How does a small protein hold on to a surface of β-strands, where backbone hydrogen-bonding groups and greasy leucines lie among charged side chains? It has to pair with the backbone and cover the leucines without leaving a charge stranded. Our target, pantoate--beta-alanine ligase from Roseomonas gilardii, poses that problem.

Here is the target sequence: MRMQEGFVVLSSAVGSAAKAGEIARALVSARQAALGGERDAEVLRRLIRDRVGQEPRLQLDYASIADAATMEELRTITPEALALVAARLGRTRLLDNMRLMAPG

And here is the starting 75-residue minibinder: QPPPDFRFKAAIPLDMPSSKKRDKEIIKIARKDLEALGAGVDESDLPAVEKLRKRIEKKLKKKGIDATLMIVIDQ

The predicted pose of the binder on its target:
């Protein structure tokens, strides 16, 4: 049995949850590229923007790659790099984030 | 020292002022609070996770941030 986002995310917003999942998938793609050796933050930002842009009901505000502690934008990612996405889905503005390199 | 593997998303009302700087502050606060208050919380204990979510939302609201948090529980 898998617990998805059901406990703290209502499945009654199926479209919203599915489109929020597209943001998470874009972040996962960037993380996979980083784990594969990509260190250029602009390359990773573009990858995120391109993936989110494949979903027409999402209106991307931005994709940032920043230091998780300072929130300063990075040129070259570090172990502390955090990817952030802001996007609108209809009348809802969504913020999501994901570390690009796993701790430890 | 590995942090708990809780992820979260935030939903912000459109009538709330928004900016990248404010968004980053929201994420920074929520990540810090999730790490600090989530220590020792078992992700399979859904009532405890829900209580944690509500506590973090309440702290954000005290700072003028009207955000709905969605904690992502991964298998």
């Amino acid at each position: 049995m898998r617990m998805q986002e059901g406990f703290v995310v209502l499945s009654s917003a199926v479209g919203s949850a599915a489109k929020a999942g597209e943001i998470a998938r874009a972040l996962v793609s960037a993380r996979q590229a980083a784990l594969g050796g990509e260190r250029d933050a602009e390359v990773l930002r573009r990858l995120i923007r391109d993936r989110v842009g494949q979903e027409p009901r999402l209106q991307l505000d931005y994709a940032s790659i920043a230091d998780a502690a300072t929130m300063e934008e990075l040129r070259t990612i570090t172990p502390e790099a955090l990817a952030l996405v802001a996007a609108r889905l209809g009348r809802t503005r969504l913020l999501d984030n994901m570390r690009l390199m796993a701790p430890g | 020292q590995p942090p708990p593997d809780f992820r979260f998303k935030a939903a912000i009302p459109l009538d709330m002022p928004s900016s990248k700087k404010r968004d980053k502050e929201i994420i920074k606060i929520a990540r810090k609070d999730l790490e600090a208050l989530g220590a020792g919380v078992d992700e399979s204990d859904l009532p405890a996770v829900e209580k944690l979510r509500k506590r973090i939302e309440k702290k954000l609201k005290k700072k003028g941030i009207d955000a709905t948090l969605m904690i992502v529980i991964d298998q």

The structures and binding changes we discuss are computational predictions, not observations. Each variant is made from the current lead and compared with it, and mutations always refer to the binder.

## Positions 12 and 43

We begin with p.Ile12Gln in the first strand and p.Glu43Tyr in a loop, and the variant ranks worse. Glutamine keeps the backbone hydrogen bond to target Arg93 but gives up isoleucine's packing on target Leu95. Neither residue at 43 makes steady contact. A polar group beside leucine may be unwelcome, though we cannot separate the mutations.

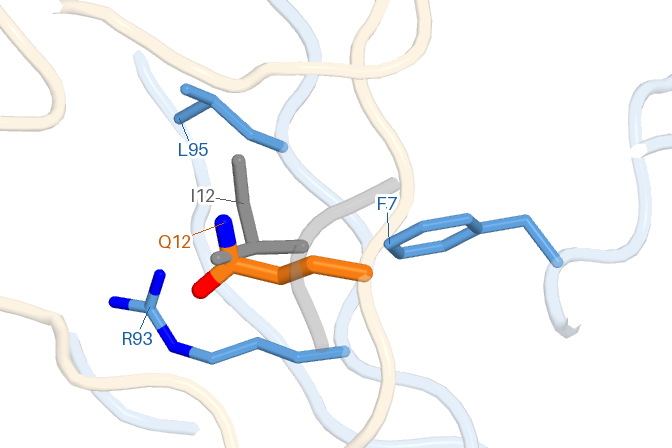
The p.Ile12Gln site, with the old side chain gray, the new one orange, and target Phe7, Arg93 and Leu95 blue. Dashes in these pictures mark polar contacts in a single prediction; the text counts only contacts that most of the models share.

## Positions 7 and 10

With p.Arg7His and p.Ala10Pro, both in the first strand, the modelled interface improves. Arginine's salt bridge to target Asp96 and its contacts with Asn97 and Met98 give way to a histidine that hydrogen-bonds to Asp96 and touches target Ala24. Proline keeps the backbone bond to target Leu95 and adds packing there.

The pose shifts, bringing binder Lys9 and Ala11 against target Leu94. Either mutation could be responsible, and both enter the current lead.

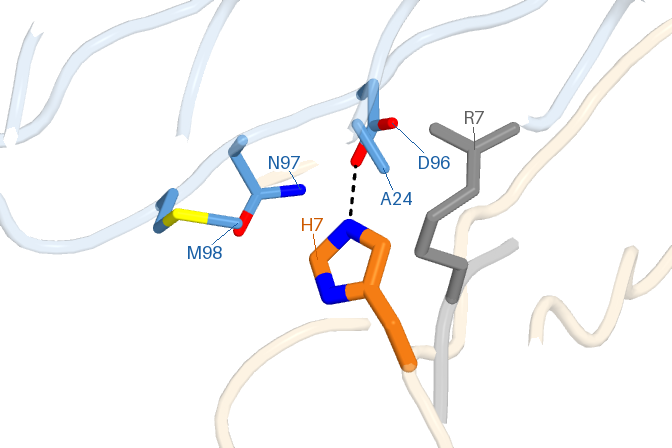
The p.Arg7His site, old binder laid onto the new pose, with target Ala24, Asp96, Asn97 and Met98.

## Position 14

The loop mutation p.Leu14Tyr ranks far worse. Leucine rests against the target stretch Arg91 to Arg93, along with Arg88; tyrosine reaches only Arg88 and Arg91. The pose moves, and binder His7 loses its hold on target Asp96. Perhaps the ring is too bulky here.

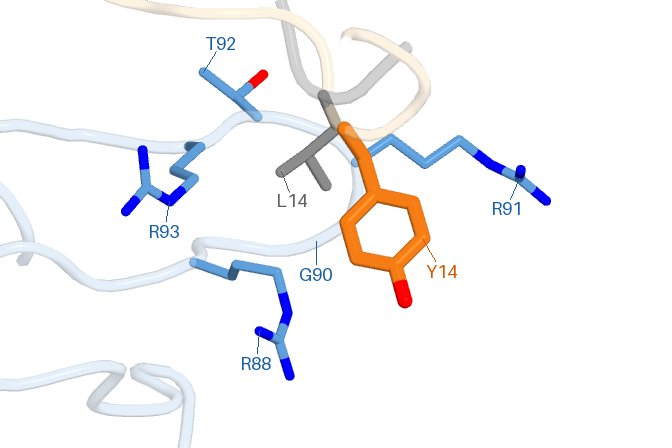
The p.Leu14Tyr site with target Arg88, Arg91, Thr92 and Arg93.

## Position 11

Back in the first strand, p.Ala11His makes the modelled interface deteriorate sharply. Alanine sits against target Leu94, whereas histidine finds no steady partner. Binder Pro10 also loses its backbone bond to target Leu95, suggesting that the larger side chain upsets strand pairing.

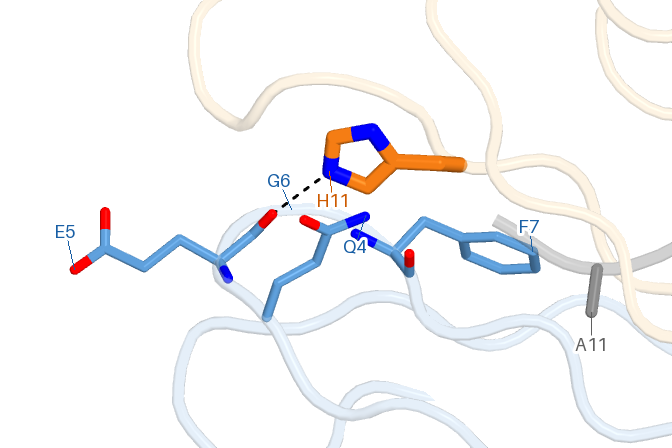
The p.Ala11His site, old binder laid onto the new pose, with target Gln4, Glu5, Gly6 and Phe7.

## Positions 27 and 57

Combining p.Ile27Phe in the first helix with p.Glu57Gln in the second gives a far worse ranking. Isoleucine fits among target Met71, Leu84, Leu95 and Asn97; phenylalanine trades Met71 for Asp96 as the pose shifts. Position 57 loses only a glancing contact with target Gly6. I suspect the ring fits poorly, but it is not tested alone.

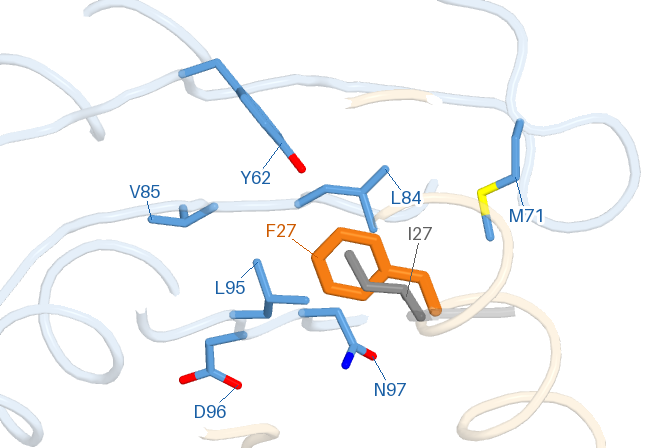
The p.Ile27Phe site with target Met71, Leu84, Leu95, Asp96 and Asn97.

## Positions 28 and 49

Next come p.Lys28Phe and p.Val49Met, one in each helix, and this variant ranks far worse. In the current lead, Lys28 lies against target Met71 and Val49 against target Val8. The variant cannot be placed reliably, so we have no new contacts to explain the result.

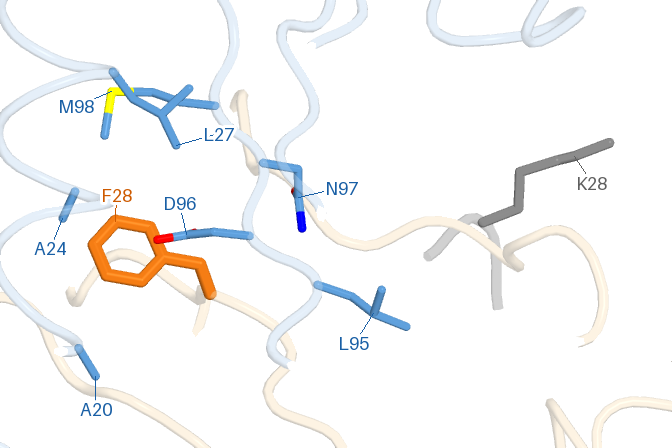
The p.Lys28Phe site, variant laid onto the earlier pose, with target Ala20, Ala24, Leu95 and Asp96.

## Positions 26 and 57

The helical pair p.Ile26Gln and p.Glu57Tyr ranks far below the current lead. Binder Ile26 ordinarily helps cover target Leu95, while Glu57 just grazes target Gly6. Losing hydrophobic cover could matter, but the variant's placement is too uncertain to tell.

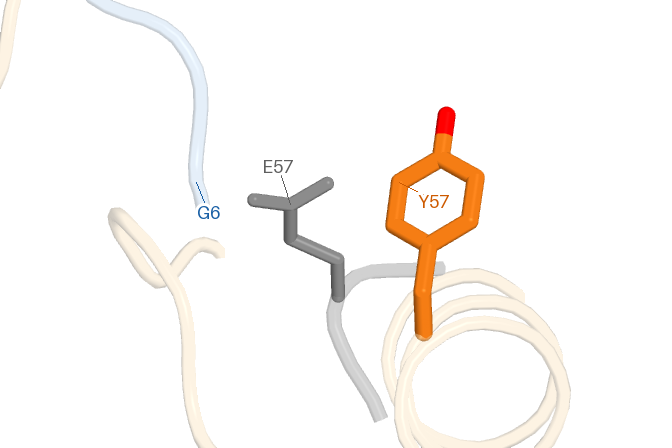
The p.Glu57Tyr site, variant laid onto the earlier pose, with target Gly6.

## Positions 9 and 72

When p.Lys9Phe and p.Val72Tyr put a ring on each strand, the modelled interface deteriorates. Phenylalanine still touches target Leu94 and Asp96, but cannot make lysine's salt bridge to Asp96 or its hydrogen bond to the target Ala20 backbone. Tyrosine keeps valine's contact with target Val9 and adds Phe7. The added packing may not repay the lost polar bonds.

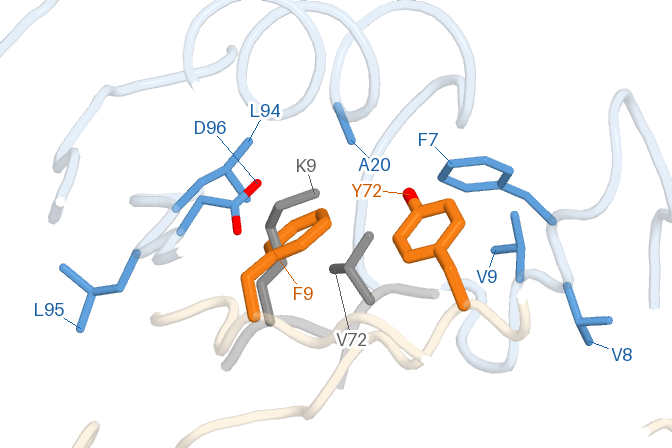
The p.Lys9Phe and p.Val72Tyr sites with target Phe7, Val9, Ala20, Leu94 and Asp96.

## Positions 23 and 72

The variant carrying p.Asp23Glu in the first helix and p.Val72Ser in the second strand ranks far worse. Glutamate preserves aspartate's hydrogen bond to target Tyr62 and salt bridge to Arg93, but no longer packs against Tyr62. Serine scarcely reaches target Val9, which valine covered. Either the longer acid or the weakened hydrophobic contact could explain the shifted pose.

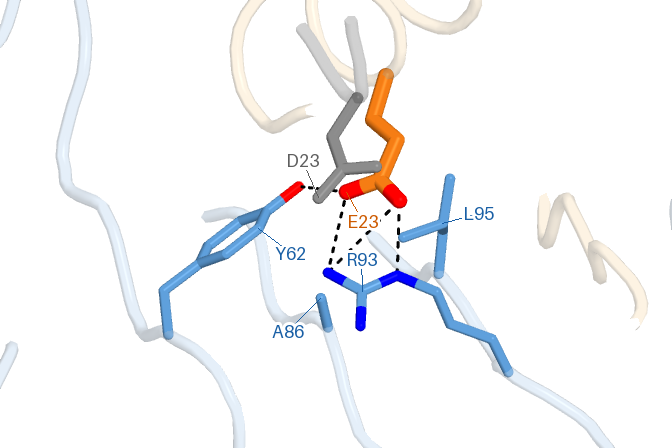
The p.Asp23Glu site with target Tyr62, Ala86, Arg93 and Leu95.

## Position 4

Near the amino terminus, the loop mutation p.Pro4Phe causes a large deterioration in the modelled interface. Neither residue steadily touches the target, so local contacts offer no explanation. The pose nevertheless changes, and binder Lys9 leaves target Leu94. Proline may help by restraining the backbone.

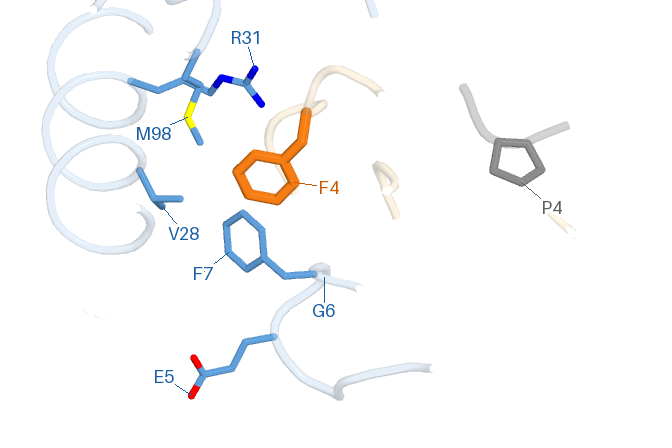
The p.Pro4Phe site, old binder laid onto the new pose, with target Glu5, Gly6, Phe7 and Met98.

## Positions 14 and 73

Together, p.Leu14Ala in the loop and p.Ile73Pro in the second strand rank far worse. Alanine keeps the backbone bond to target Arg91 but drops Arg88 and Arg93. Binder Ile73 packs on target Val8 and Leu10 and pairs with the backbone of Val9 and Ser11; proline does none of this. Lacking an amide hydrogen, it plausibly breaks the pairing, although this variant cannot apportion the loss.

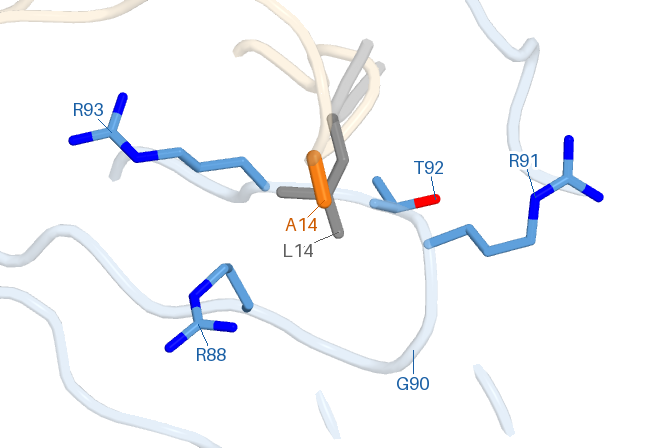
The p.Leu14Ala site with target Arg88, Arg91, Thr92 and Arg93.

## Position 69

For p.Leu69Phe, in the loop before the second strand, the ranking is worse. Leucine only brushes target Gly6 and Phe7, and phenylalanine only Phe7. Such faint contacts explain little, though farther away binder Ala11 loses target Leu94.

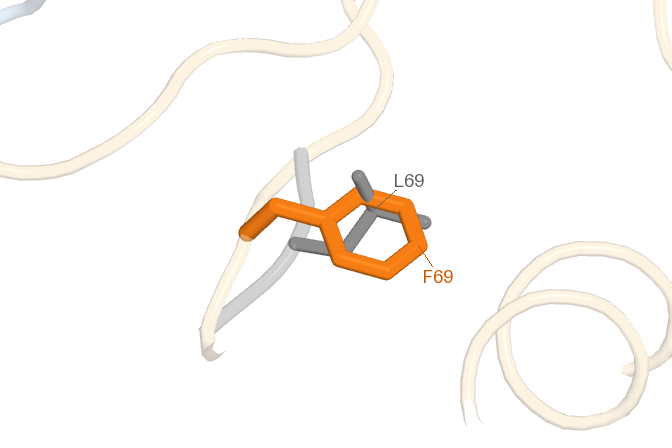
The p.Leu69Phe site, with no target residue near enough to draw.

## Position 24

With p.Lys24Arg in the first helix, the modelled interface holds about level. Both bases pack on target Met71 and form a salt bridge to Glu73. Arginine hydrogen-bonds to target Ser64 instead of the Met71 backbone, while binder Lys20 loses Ser64 and Glu73. That looks like an even trade, and the current lead keeps lysine.

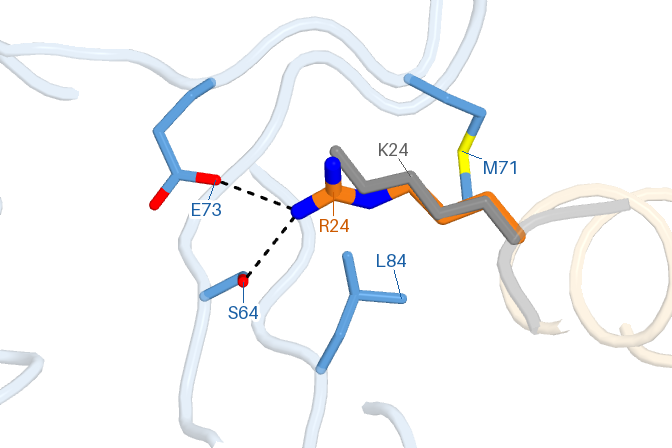
The p.Lys24Arg site with target Ser64, Met71, Glu73 and Leu84.

## Position 69 again

The loop mutation p.Leu69Glu ranks worse. Where leucine hardly met the target, glutamate reaches target Leu95 and forms a salt bridge with Arg93. But this happens in a shifted pose, with binder His7 parted from target Asp96. Since phenylalanine also costs something, leucine may support the binder's own shape.

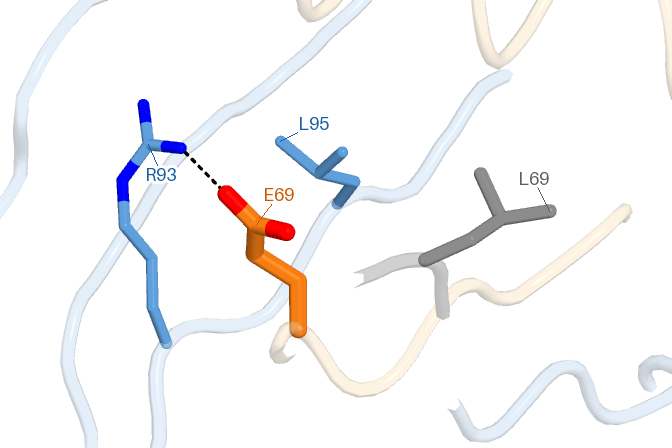
The p.Leu69Glu site, old binder laid onto the new pose, with target Arg93 and Leu95.

## Position 14 again

Now we take p.Leu14Ala alone, and the modelled interface improves. Alanine lets go of target Arg93 but retains the backbone bond to Arg91 and packing on Arg88, Arg91 and Thr92. Set beside tyrosine, this suggests that the loop prefers a small residue. It also points to p.Ile73Pro as the source of the earlier pair's loss. Ala14 joins the current lead.

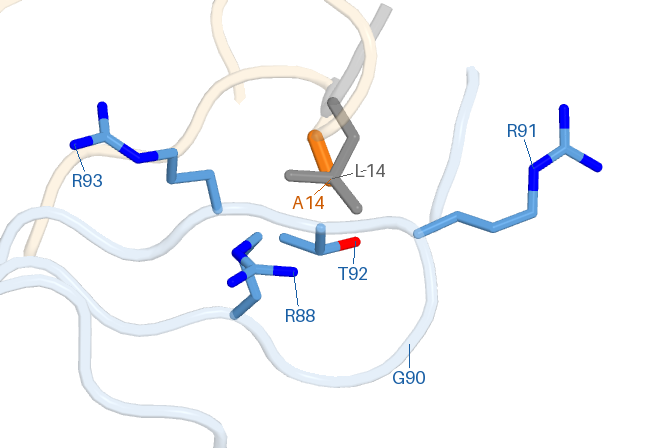
The p.Leu14Ala site with target Arg88, Gly90, Arg91, Thr92 and Arg93.

## Position 7

The first-strand reversion p.His7Arg ranks about the same. Histidine's hydrogen bond and packing with target Asp96 become a salt bridge, plus a bond to the target Asn97 backbone. Either residue seems to serve, hinting that Pro10 supplied the earlier gain. Histidine stays.

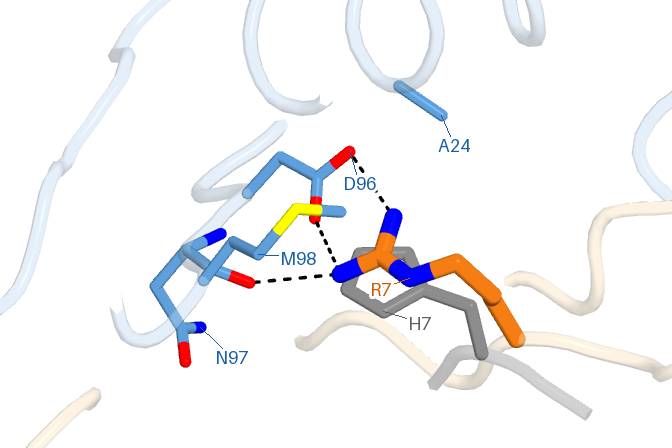
The p.His7Arg site with target Ala24, Asp96, Asn97 and Met98.

## What the target asks for

The best design carries p.Arg7His, p.Ala10Pro and p.Leu14Ala. It ranks far better than the start, and its interface is predicted with confidence.

Here is its sequence: QPPPDFHFKPAIPADMPSSKKRDKEIIKIARKDLEALGAGVDESDLPAVEKLRKRIEKKLKKKGIDATLMIVIDQ

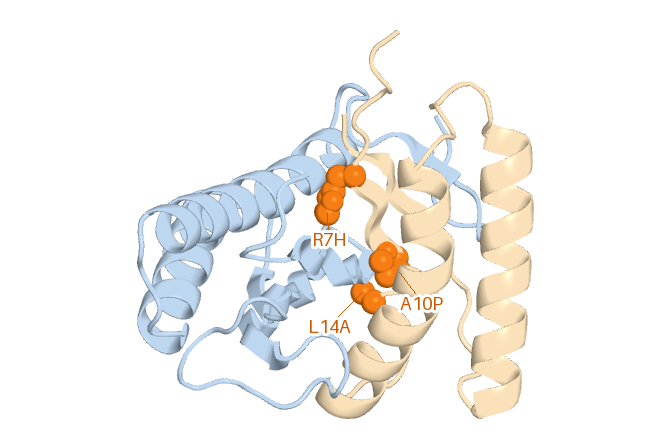
The final complex, target pale blue and binder pale orange, with side chains that differ from the start as orange spheres.

The predictions favor backbone pairing in two places: binder positions 10, 12 and 14 along target Leu95, Arg93 and Arg91, and binder Ile71 and Ile73 along target Val9 and Ser11. Proline suits position 10 but apparently not 73, while alanine suits 11 and 14.

Around that pairing, the favored design covers target Leu95 with Pro10, Ile26 and Ile27, and target Val9 with Val72, although these preferences come from paired mutations. Its polar partners are Lys9 and either histidine or arginine at 7 for target Asp96, Asp23 for target Tyr62 and Arg93, and lysine or arginine at 24 for target Glu73.

Finally, the predictions argue against bulky rings at binder positions 11 and 14, and against replacing Pro4 or Leu69 simply because they make little contact.